User: The target is a kringle domain of plasminogen, the precursor of the clot-dissolving enzyme plasmin, from Notamacropus eugenii. Its site is mostly loops, with aromatic side chains contributed by strands. The binder is an antibody Fv, and each chain is numbered sequentially.

Target: DCKSGNGRNYRGTLSKTKSGITCQKWSDLSPHVPNYAPSKYPDAGLEKNYCRNPDDDVKGPWCYTTNPDIRYEYCDVPEC

Starting design: VH: EVTLKESGPALVKPTQTLTLTCTFSGFSLDDDKAIVGWIRQPPGKALEWLANIINQRNKDYNPSLKNRLTISKDTSKNQVVLTMTNMDPVDTATYYCARGDDVGFDVWGQGTMVTVSS VL: DIQMTQSPSSLSASVGDRVTITCLASEDVLGFLAWYQQKPGKAPKLLIYAASNLHSGVPSRFSGSGSGTDYTLTISSLQPEDFATYYCQQSLSSSDTFGGGTKVEIK

This is the structural model for those sequences.
Amino acid sequence: DCKSGNGRNYRGTLSKTKSGITCQKWSDLSPHVPNYAPSKYPDAGLEKNYCRNPDDDVKGPWCYTTNPDIRYEYCDVPEC
Amino acid sequence: EVTLKESGPALVKPTQTLTLTCTFSGFSLDDDKAIVGWIRQPPGKALEWLANIINQRNKDYNPSLKNRLTISKDTSKNQVVLTMTNMDPVDTATYYCARGDDVGFDVWGQGTMVTVSS
Amino acid sequence: DIQMTQSPSSLSASVGDRVTITCLASEDVLGFLAWYQQKPGKAPKLLIYAASNLHSGVPSRFSGSGSGTDYTLTISSLQPEDFATYYCQQSLSSSDTFGGGTKVEIK
């Protein structure tokens, strides 16, 4: 359950942000409407509420959060 | 306050390439998770979606127009650029850019009218 | 490509009327549906997102409902400022699509 590089290919099951907020499911529309949704990017591994890096963000895997005041946050995925 | 402004030529001749620029004020395009789209509207007709960009890897094009469209983001100038090749009189329309974050397209530019004629 | 069919294409109504506009998708759009209002010479304005959520600053007389392929915008008591053209939009697929629009006119 670790990442290489920016974690673009990370497919682990971490589902909490660095601050401990539970990730929103990628297929849910609430509390945040995702721009990165499984229907639009079926090959990006946007599974359940797992931390992912569909945009190859240099800061690593992230998720939309279940906190309606915080749209997204980075996850603390360890380096392999 | 976030605002968007379209700029480009008002008149284009048939077969020429149209280049439109959307310039953002009040926020930075460094946020790779916001979506920016281009939508056009011929006079008296419905809205037609053209293209979306989140970042250089995540772009989407209207499939009926995709061979004519290119969208890019220039974060240093805080701009999104749309290029449309082989313009024709039927492409005469008002062209809008718009931004979405948590919701649909919630911020729109004023639009710019582009006329295609000889 | 998901086709969006809006009906009616136009309607005439009086102030105080209840107005209903429908949007039919050729495939299930899973609630990825927005409604916009557009006045002549102006850019569209977001009213409803995610099928039923009212955008900030939009009056409560506007509501959205529906699921699957069938979606509805309702104006419970039409006001003078509501005479405009209304568009639905799906954003489920990578090919966003707008409906053909519904023009709401003064009777």

How do the two meet?

Expert: All structures and binding effects here are computed predictions, not experimental findings. Heavy-chain Lys33 lies against target Trp62 and Tyr72 and forms salt bridges with target Asp55 and Asp57. The second heavy-chain loop covers target Tyr36 and Tyr41, the third meets target Arg71, and the light chain reaches target Leu29 and Lys40.

User: What happens with heavy-chain Asn55Tyr and light-chain Ser93Gly?

Expert: This candidate scores slightly below the start, which remains the running best. Heavy-chain Asn55 originally hydrogen-bonds to target Tyr36, while light-chain Ser93 only grazes target Lys40. The new complex cannot be placed reliably, so the cause is unclear.

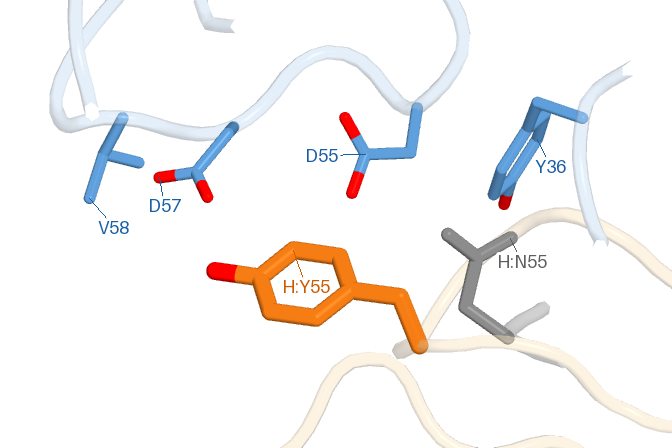
Heavy-chain Asn55Tyr near target Tyr36, Asp55 and Asp57, with the old side chain gray, the new one orange and target residues blue. Dashes in these pictures mark polar contacts in a single prediction; some don't hold up in repeat predictions, and the text doesn't count them.

User: And heavy-chain Lys33Leu, Asn55Lys and Asn58Phe?

Expert: The calculation disfavors them, and they are dropped. Leucine cannot make the original lysine's salt bridges, and both replaced asparagines hydrogen-bond to target Tyr36. Losing those polar links is a plausible cost, but there is no dependable model of the new interface.

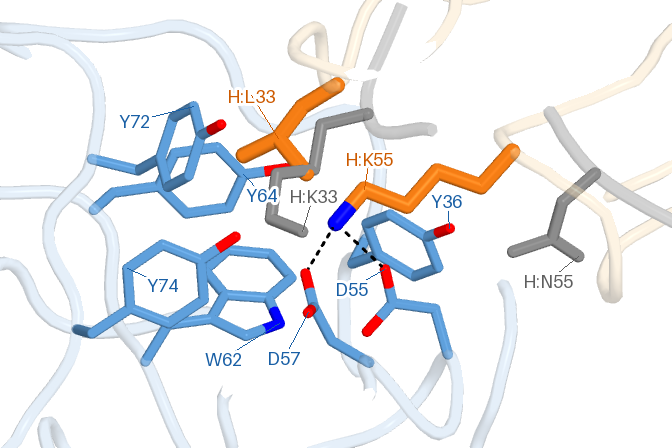
Heavy-chain Lys33Leu and Asn55Lys with target Tyr36, Asp55, Asp57, Trp62 and Tyr72.

User: What about heavy-chain Ile54Leu and Asp101Gly with light-chain Phe32Trp?

Expert: They score level with the start, which stays. The leucine adds contact with target Tyr41, and the tryptophan covers the same residues as the phenylalanine. The glycine gives up a salt bridge to target Arg71, and heavy-chain Arg57 loses one to target Asp56, so gains and losses may cancel.

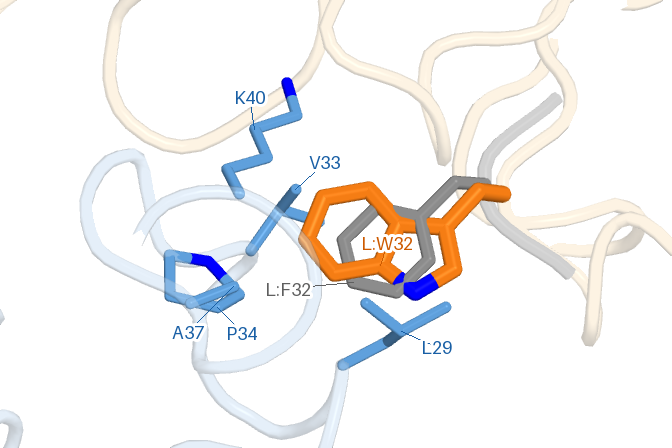
Light-chain Phe32Trp beside target Leu29, Pro34 and Ala37.

User: How do heavy-chain Asn58His and Asp101Gly fare?

Expert: They bring a predicted gain and become the running best. The histidine keeps the asparagine's hydrogen bond to target Tyr36 and its contact with target Tyr36 and Tyr41; a polar ring may suit that aromatic pair. The glycine retains a backbone hydrogen bond to target Arg71 without the salt bridge. A like-charge approach between heavy-chain Asp32 and target Asp55 also disappears. Neither swap can take sole credit.

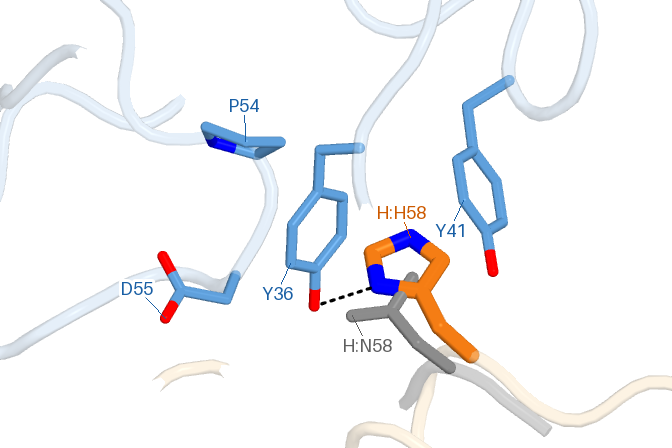
Heavy-chain Asn58His beside target Tyr36 and Tyr41.

User: What comes of heavy-chain Asp102Tyr and Val103Lys?

Expert: A large predicted loss, so neither is kept. The aspartate pairs with target Arg71 and hydrogen-bonds to target His32 and Val33. Tyrosine gives up those bonds, although it rests against target Val33 and Arg71 and makes a backbone hydrogen bond to target Asn35. The lysine, replacing a marginal contact, finds no lasting partner.

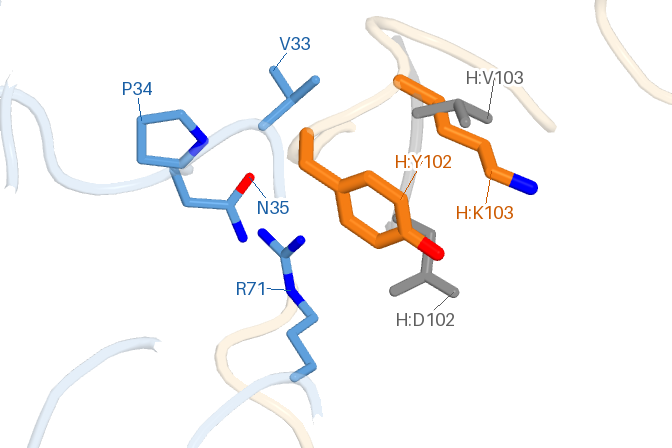
Heavy-chain Asp102Tyr and Val103Lys near target Val33, Asn35 and Arg71, with the old binder overlaid on the new pose.

User: Suppose heavy-chain Val103Lys comes with light-chain Leu92Tyr.

Expert: The prediction is essentially unchanged, and the running best stands. The lysine skims target Val33 as valine does, and the tyrosine preserves the leucine's contacts with target Ser39. This points to heavy-chain Asp102Tyr as the likelier source of the previous loss.

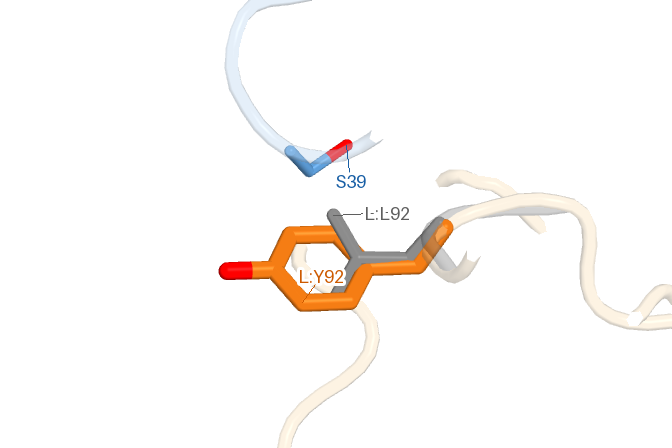
Light-chain Leu92Tyr beside target Ser39.

User: What about light-chain Ser91Asp and Ser93Glu?

Expert: The pair is computed to be unfavorable and is set aside. Although target Lys40 is nearby, neither acid forms a salt bridge with it. The aspartate keeps the existing backbone hydrogen bond, and the glutamate has no stable contact. Adding unpaired charge where light-chain Asp96 already engages that lysine may be the cost.

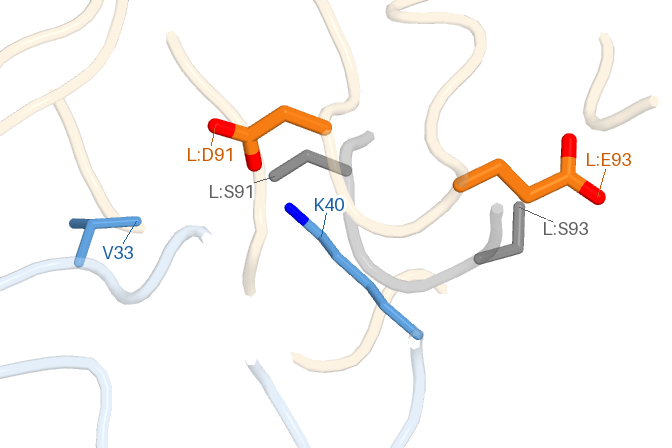
Light-chain Ser91Asp and Ser93Glu with target Val33 and Lys40.

User: And heavy-chain Asp31Phe with His58Ile?

Expert: This candidate scores below the running best and is discarded. The phenylalanine preserves a backbone hydrogen bond to target Tyr72. The isoleucine touches target Tyr41 and Asp55 but lets go of target Tyr36, which also loses its hydrogen bond from heavy-chain Asn55. Poorer coverage of that tyrosine may contribute.

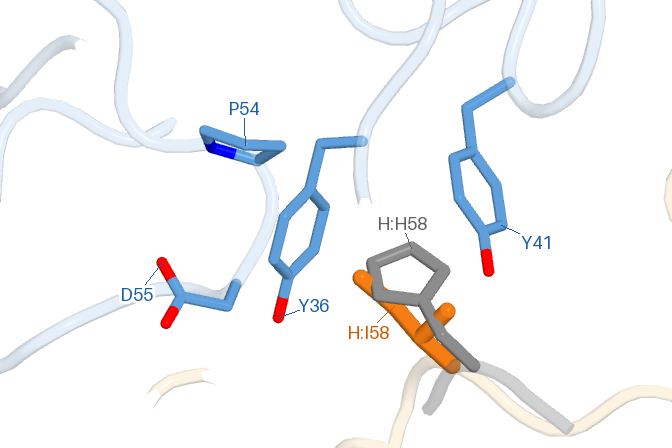
Heavy-chain His58Ile near target Tyr36, Tyr41 and Asp55.

User: How do heavy-chain Arg57Lys, Asp60His and Val103Tyr compare?

Expert: They are computed to be neutral and are not adopted. The lysine lacks the arginine's salt bridge to target Asp56. The histidine trades a hydrogen bond to target Tyr41 for contact with target Lys40 and Tyr41, and the tyrosine finds no steady partner. The lost bonds seem either minor or compensated.

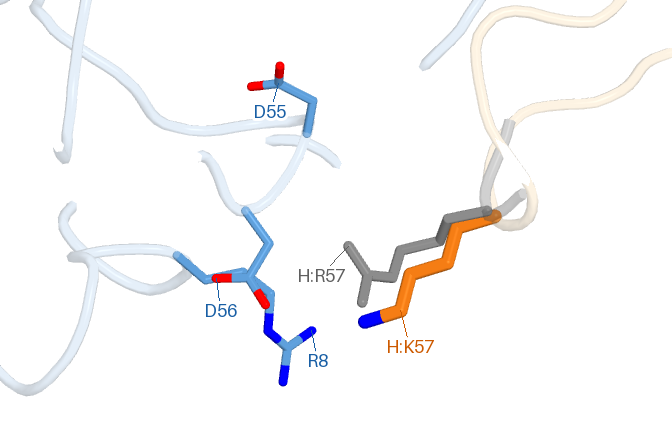
Heavy-chain Arg57Lys near target Arg8, Asp55 and Asp56.

User: What about heavy-chain Lys33Asn and Asp60Glu with light-chain Ser93Tyr?

Expert: The calculation strongly disfavors them, so the running best holds. Asparagine has neither the lysine's charge for target Asp55 and Asp57 nor its long stem for target Trp62 and Tyr72. That is a reasonable suspect, but the new arrangement is too uncertain to interpret, and the other swaps may contribute.

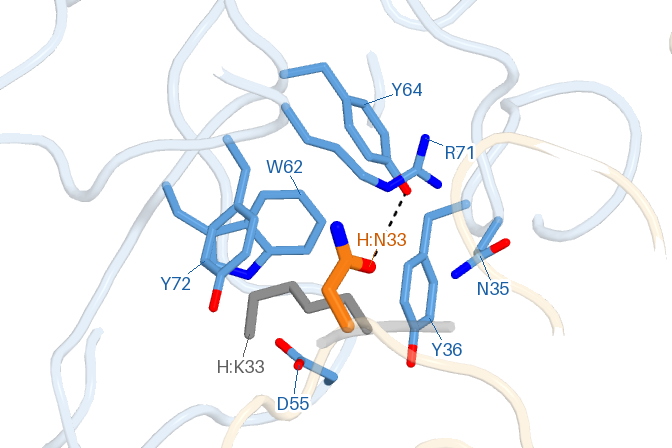
Heavy-chain Lys33Asn with target Asp55, Trp62 and Tyr72.

User: What do heavy-chain Ile54Leu and Gly100Glu do alongside light-chain Phe32Trp?

Expert: This candidate scores above the running best and replaces it. The leucine leaves target Asn35, keeps target Tyr36 and extends to target Tyr41, Pro54 and Asp55. The tryptophan adds target Tyr36 to the phenylalanine's contacts. The glutamate has no settled partner here, and the glycine's backbone bond to target Asn35 is lost, as are hydrogen bonds to target Tyr36. Broader packing may outweigh that. However, the same leucine and tryptophan appear in an earlier neutral candidate, so context seems to matter.

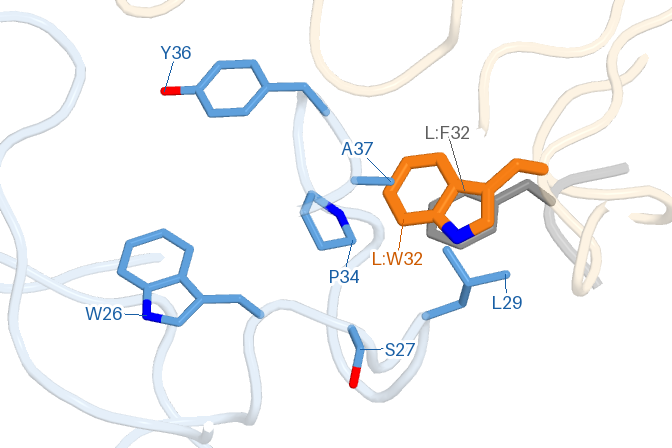
Light-chain Phe32Trp beside target Leu29, Pro34, Tyr36 and Ala37.

User: And heavy-chain Ile35Gly with light-chain Asp96Tyr?

Expert: The pair is favored by the calculation, and both swaps are carried forward. Glycine gives up the isoleucine's contacts with target Tyr36, Lys40 and Tyr41. The tyrosine replaces a salt bridge to target Lys40 with a hydrogen bond and packing, as a ring can against lysine's hydrocarbon stem. Heavy-chain Lys33 also gains contacts with target Asp55 and Arg71. Removing bulk may make room for the ring or let the interface settle, though neither swap is seen alone.

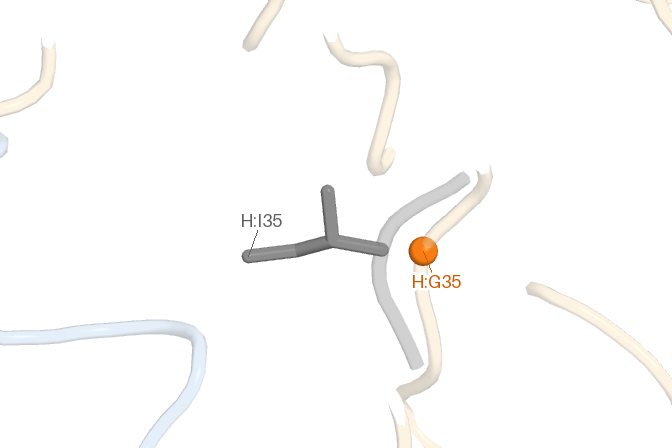
Heavy-chain Ile35Gly, with the old binder overlaid on the new pose.

User: What follows from heavy-chain Asp31Arg and His58Trp with light-chain Trp32Phe?

Expert: A predicted loss, leaving the running best in place. Light-chain Trp32 by now spans target Leu29, Val33, Pro34, Ala37 and Lys40, whereas phenylalanine reaches only the leucine. The arginine keeps the backbone bond to target Tyr72, and heavy-chain Trp58 adds contacts with target Ala44 and Pro54. The shrunken light-chain patch may be responsible, together with hydrogen bonds lost by heavy-chain Asp102.

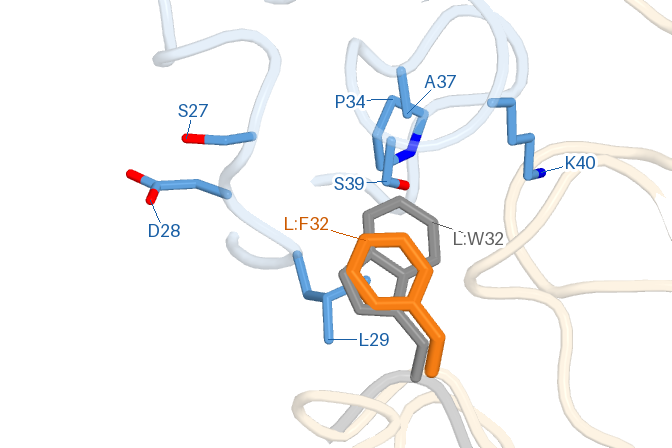
Light-chain Trp32Phe near target Leu29, Pro34, Ala37 and Lys40.

User: How about heavy-chain Asp102Ser and light-chain Leu92Tyr?

Expert: They score about even with the running best and are not kept. Serine loses the salt bridge to target Arg71 and the hydrogen bond to target His32, but retains the backbone pairing with target Val33. The tyrosine again preserves the contacts with target Ser39. The earlier loss with heavy-chain Asp102Tyr may therefore reflect bulk or a displaced backbone more than missing charge.

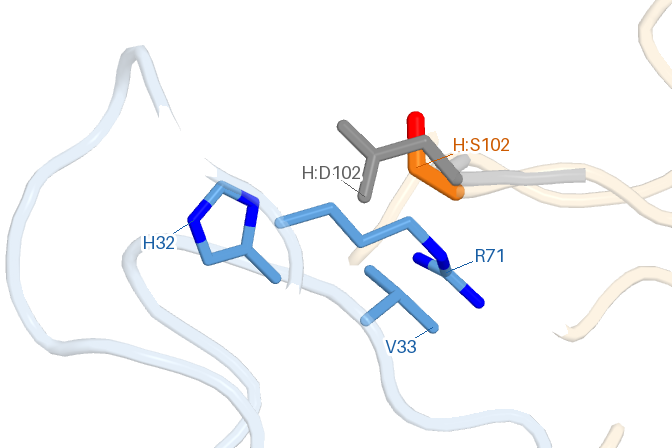
Heavy-chain Asp102Ser with target His32, Val33 and Arg71.

User: And heavy-chain Asp102Ser with light-chain Ser93Thr?

Expert: There is no clear predicted change, and the running best stays. The new serine behaves as before, while threonine, like the residue it replaces, only brushes target Ser39 and Lys40. The salt bridge to target Arg71 again looks dispensable.

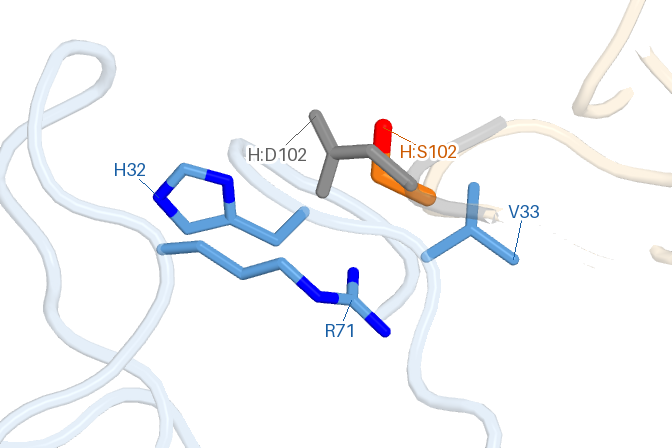
Heavy-chain Asp102Ser beside target His32, Val33 and Arg71.

User: What about heavy-chain His58Phe and Glu100Asn with light-chain Ser94Ile?

Expert: The calculation is indifferent, so none is adopted. Phenylalanine adds contact with target Ala44 and Pro54, and isoleucine with target Tyr41. In the running best, heavy-chain Glu100 now forms a salt bridge with target Lys40, which asparagine exchanges for a further hydrogen bond to target Asn35. The added contacts may simply offset the lost ones.

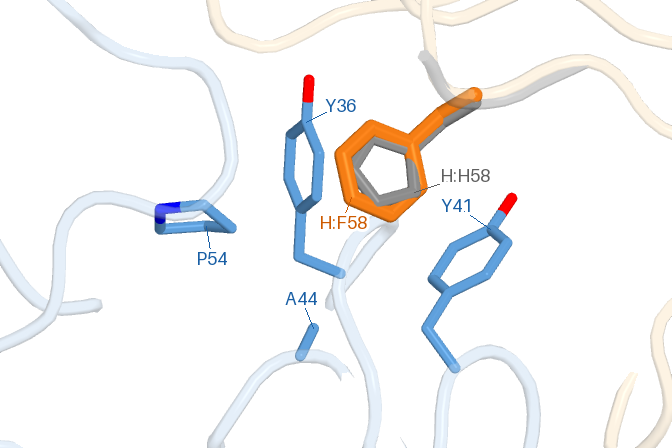
Heavy-chain His58Phe among target Tyr36, Tyr41, Ala44 and Pro54.

User: How do heavy-chain Lys33Leu and Gly101Leu fare?

Expert: They score far below the running best and are rejected. Heavy-chain Leu33 keeps the backbone bonds and still lies against target Trp62 and Tyr72, but the salt bridges to target Asp55 and Asp57 vanish. This suggests that hydrophobic contact cannot replace the positive charge. Heavy-chain Leu101 makes only faint contact, yet its neighbors lose hydrogen bonds to the target, so a disturbed loop may share the blame.

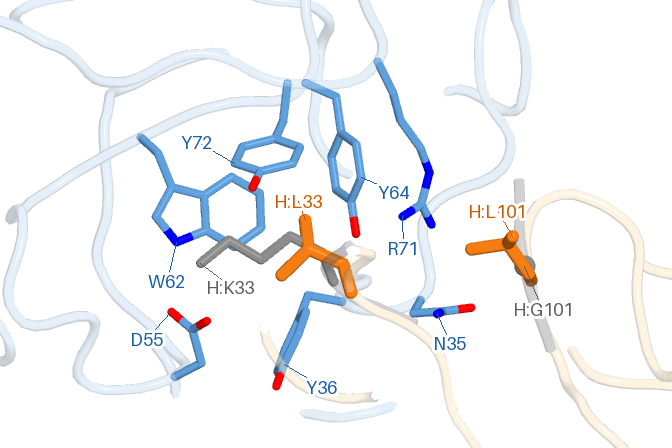
Heavy-chain Lys33Leu and Gly101Leu with target Asn35, Asp55, Trp62, Arg71 and Tyr72.

User: And heavy-chain Arg57Lys with light-chain Ser93Thr?

Expert: The result is a predicted tie, and the running best is retained. Lysine loses the salt bridge to target Asp56 and remains near the like charge of target Arg8, while threonine stays at the margin. That bridge again appears to add little.

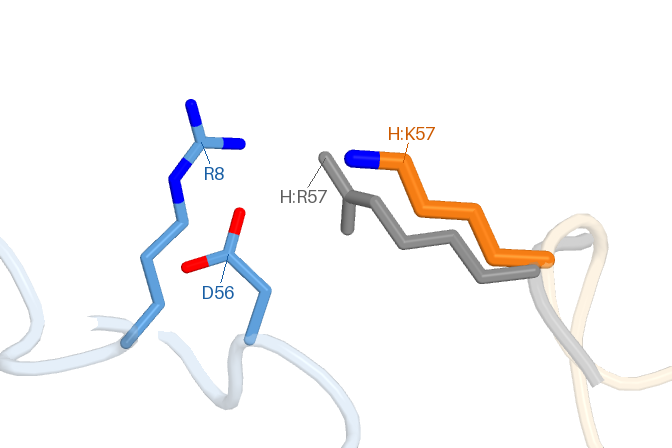
Heavy-chain Arg57Lys near target Arg8 and Asp56.

User: Which design comes out best overall?

Expert: The one carrying heavy-chain Ile35Gly, Ile54Leu, Asn58His, Gly100Glu and Asp101Gly with light-chain Phe32Trp and Asp96Tyr. It scores far above the start, and its interface is confidently predicted.

Final design: VH: EVTLKESGPALVKPTQTLTLTCTFSGFSLDDDKAGVGWIRQPPGKALEWLANILNQRHKDYNPSLKNRLTISKDTSKNQVVLTMTNMDPVDTATYYCAREGDVGFDVWGQGTMVTVSS VL: DIQMTQSPSSLSASVGDRVTITCLASEDVLGWLAWYQQKPGKAPKLLIYAASNLHSGVPSRFSGSGSGTDYTLTISSLQPEDFATYYCQQSLSSSYTFGGGTKVEIK

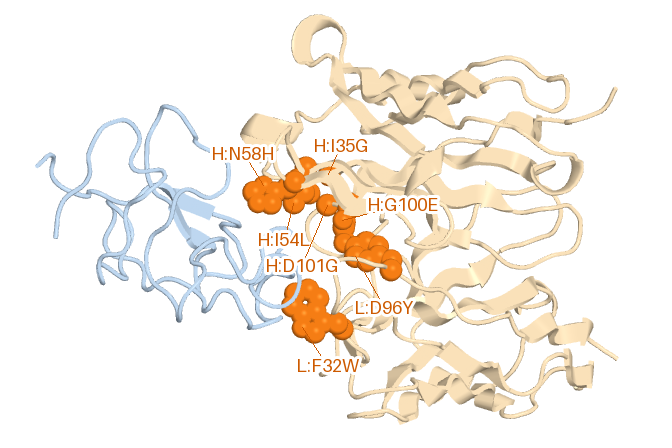
The whole final complex, with the target pale blue, the binder pale orange and side chains that differ from the start as orange spheres.

User: So what does this target want from a binder?

Expert: Above all, the predictions favor keeping heavy-chain Lys33, with its stem against target Trp62 and Tyr72 and its charge paired with target Asp55 and Asp57. Every candidate replacing it scores lower, though each also carries other swaps.

Around that anchor, they favor heavy-chain Leu54 and a ring such as heavy-chain His58 against target Tyr36 and Tyr41, and the broad face of light-chain Trp32 over target Leu29, Pro34 and Ala37. Target Lys40 is met by heavy-chain Glu100 and light-chain Tyr96, with glycines at heavy-chain positions 35 and 101 possibly providing room. These gains come in groups, so individual shares are uncertain.

Heavy-chain position 102 appears to need a small polar residue that preserves backbone pairing with target Val33. Heavy-chain positions 57 and 103 and light-chain position 92 look more tolerant. The predictions argue against combinations that remove the anchor's charge, put bulk at heavy-chain positions 101 or 102, or add acids at light-chain positions 91 and 93.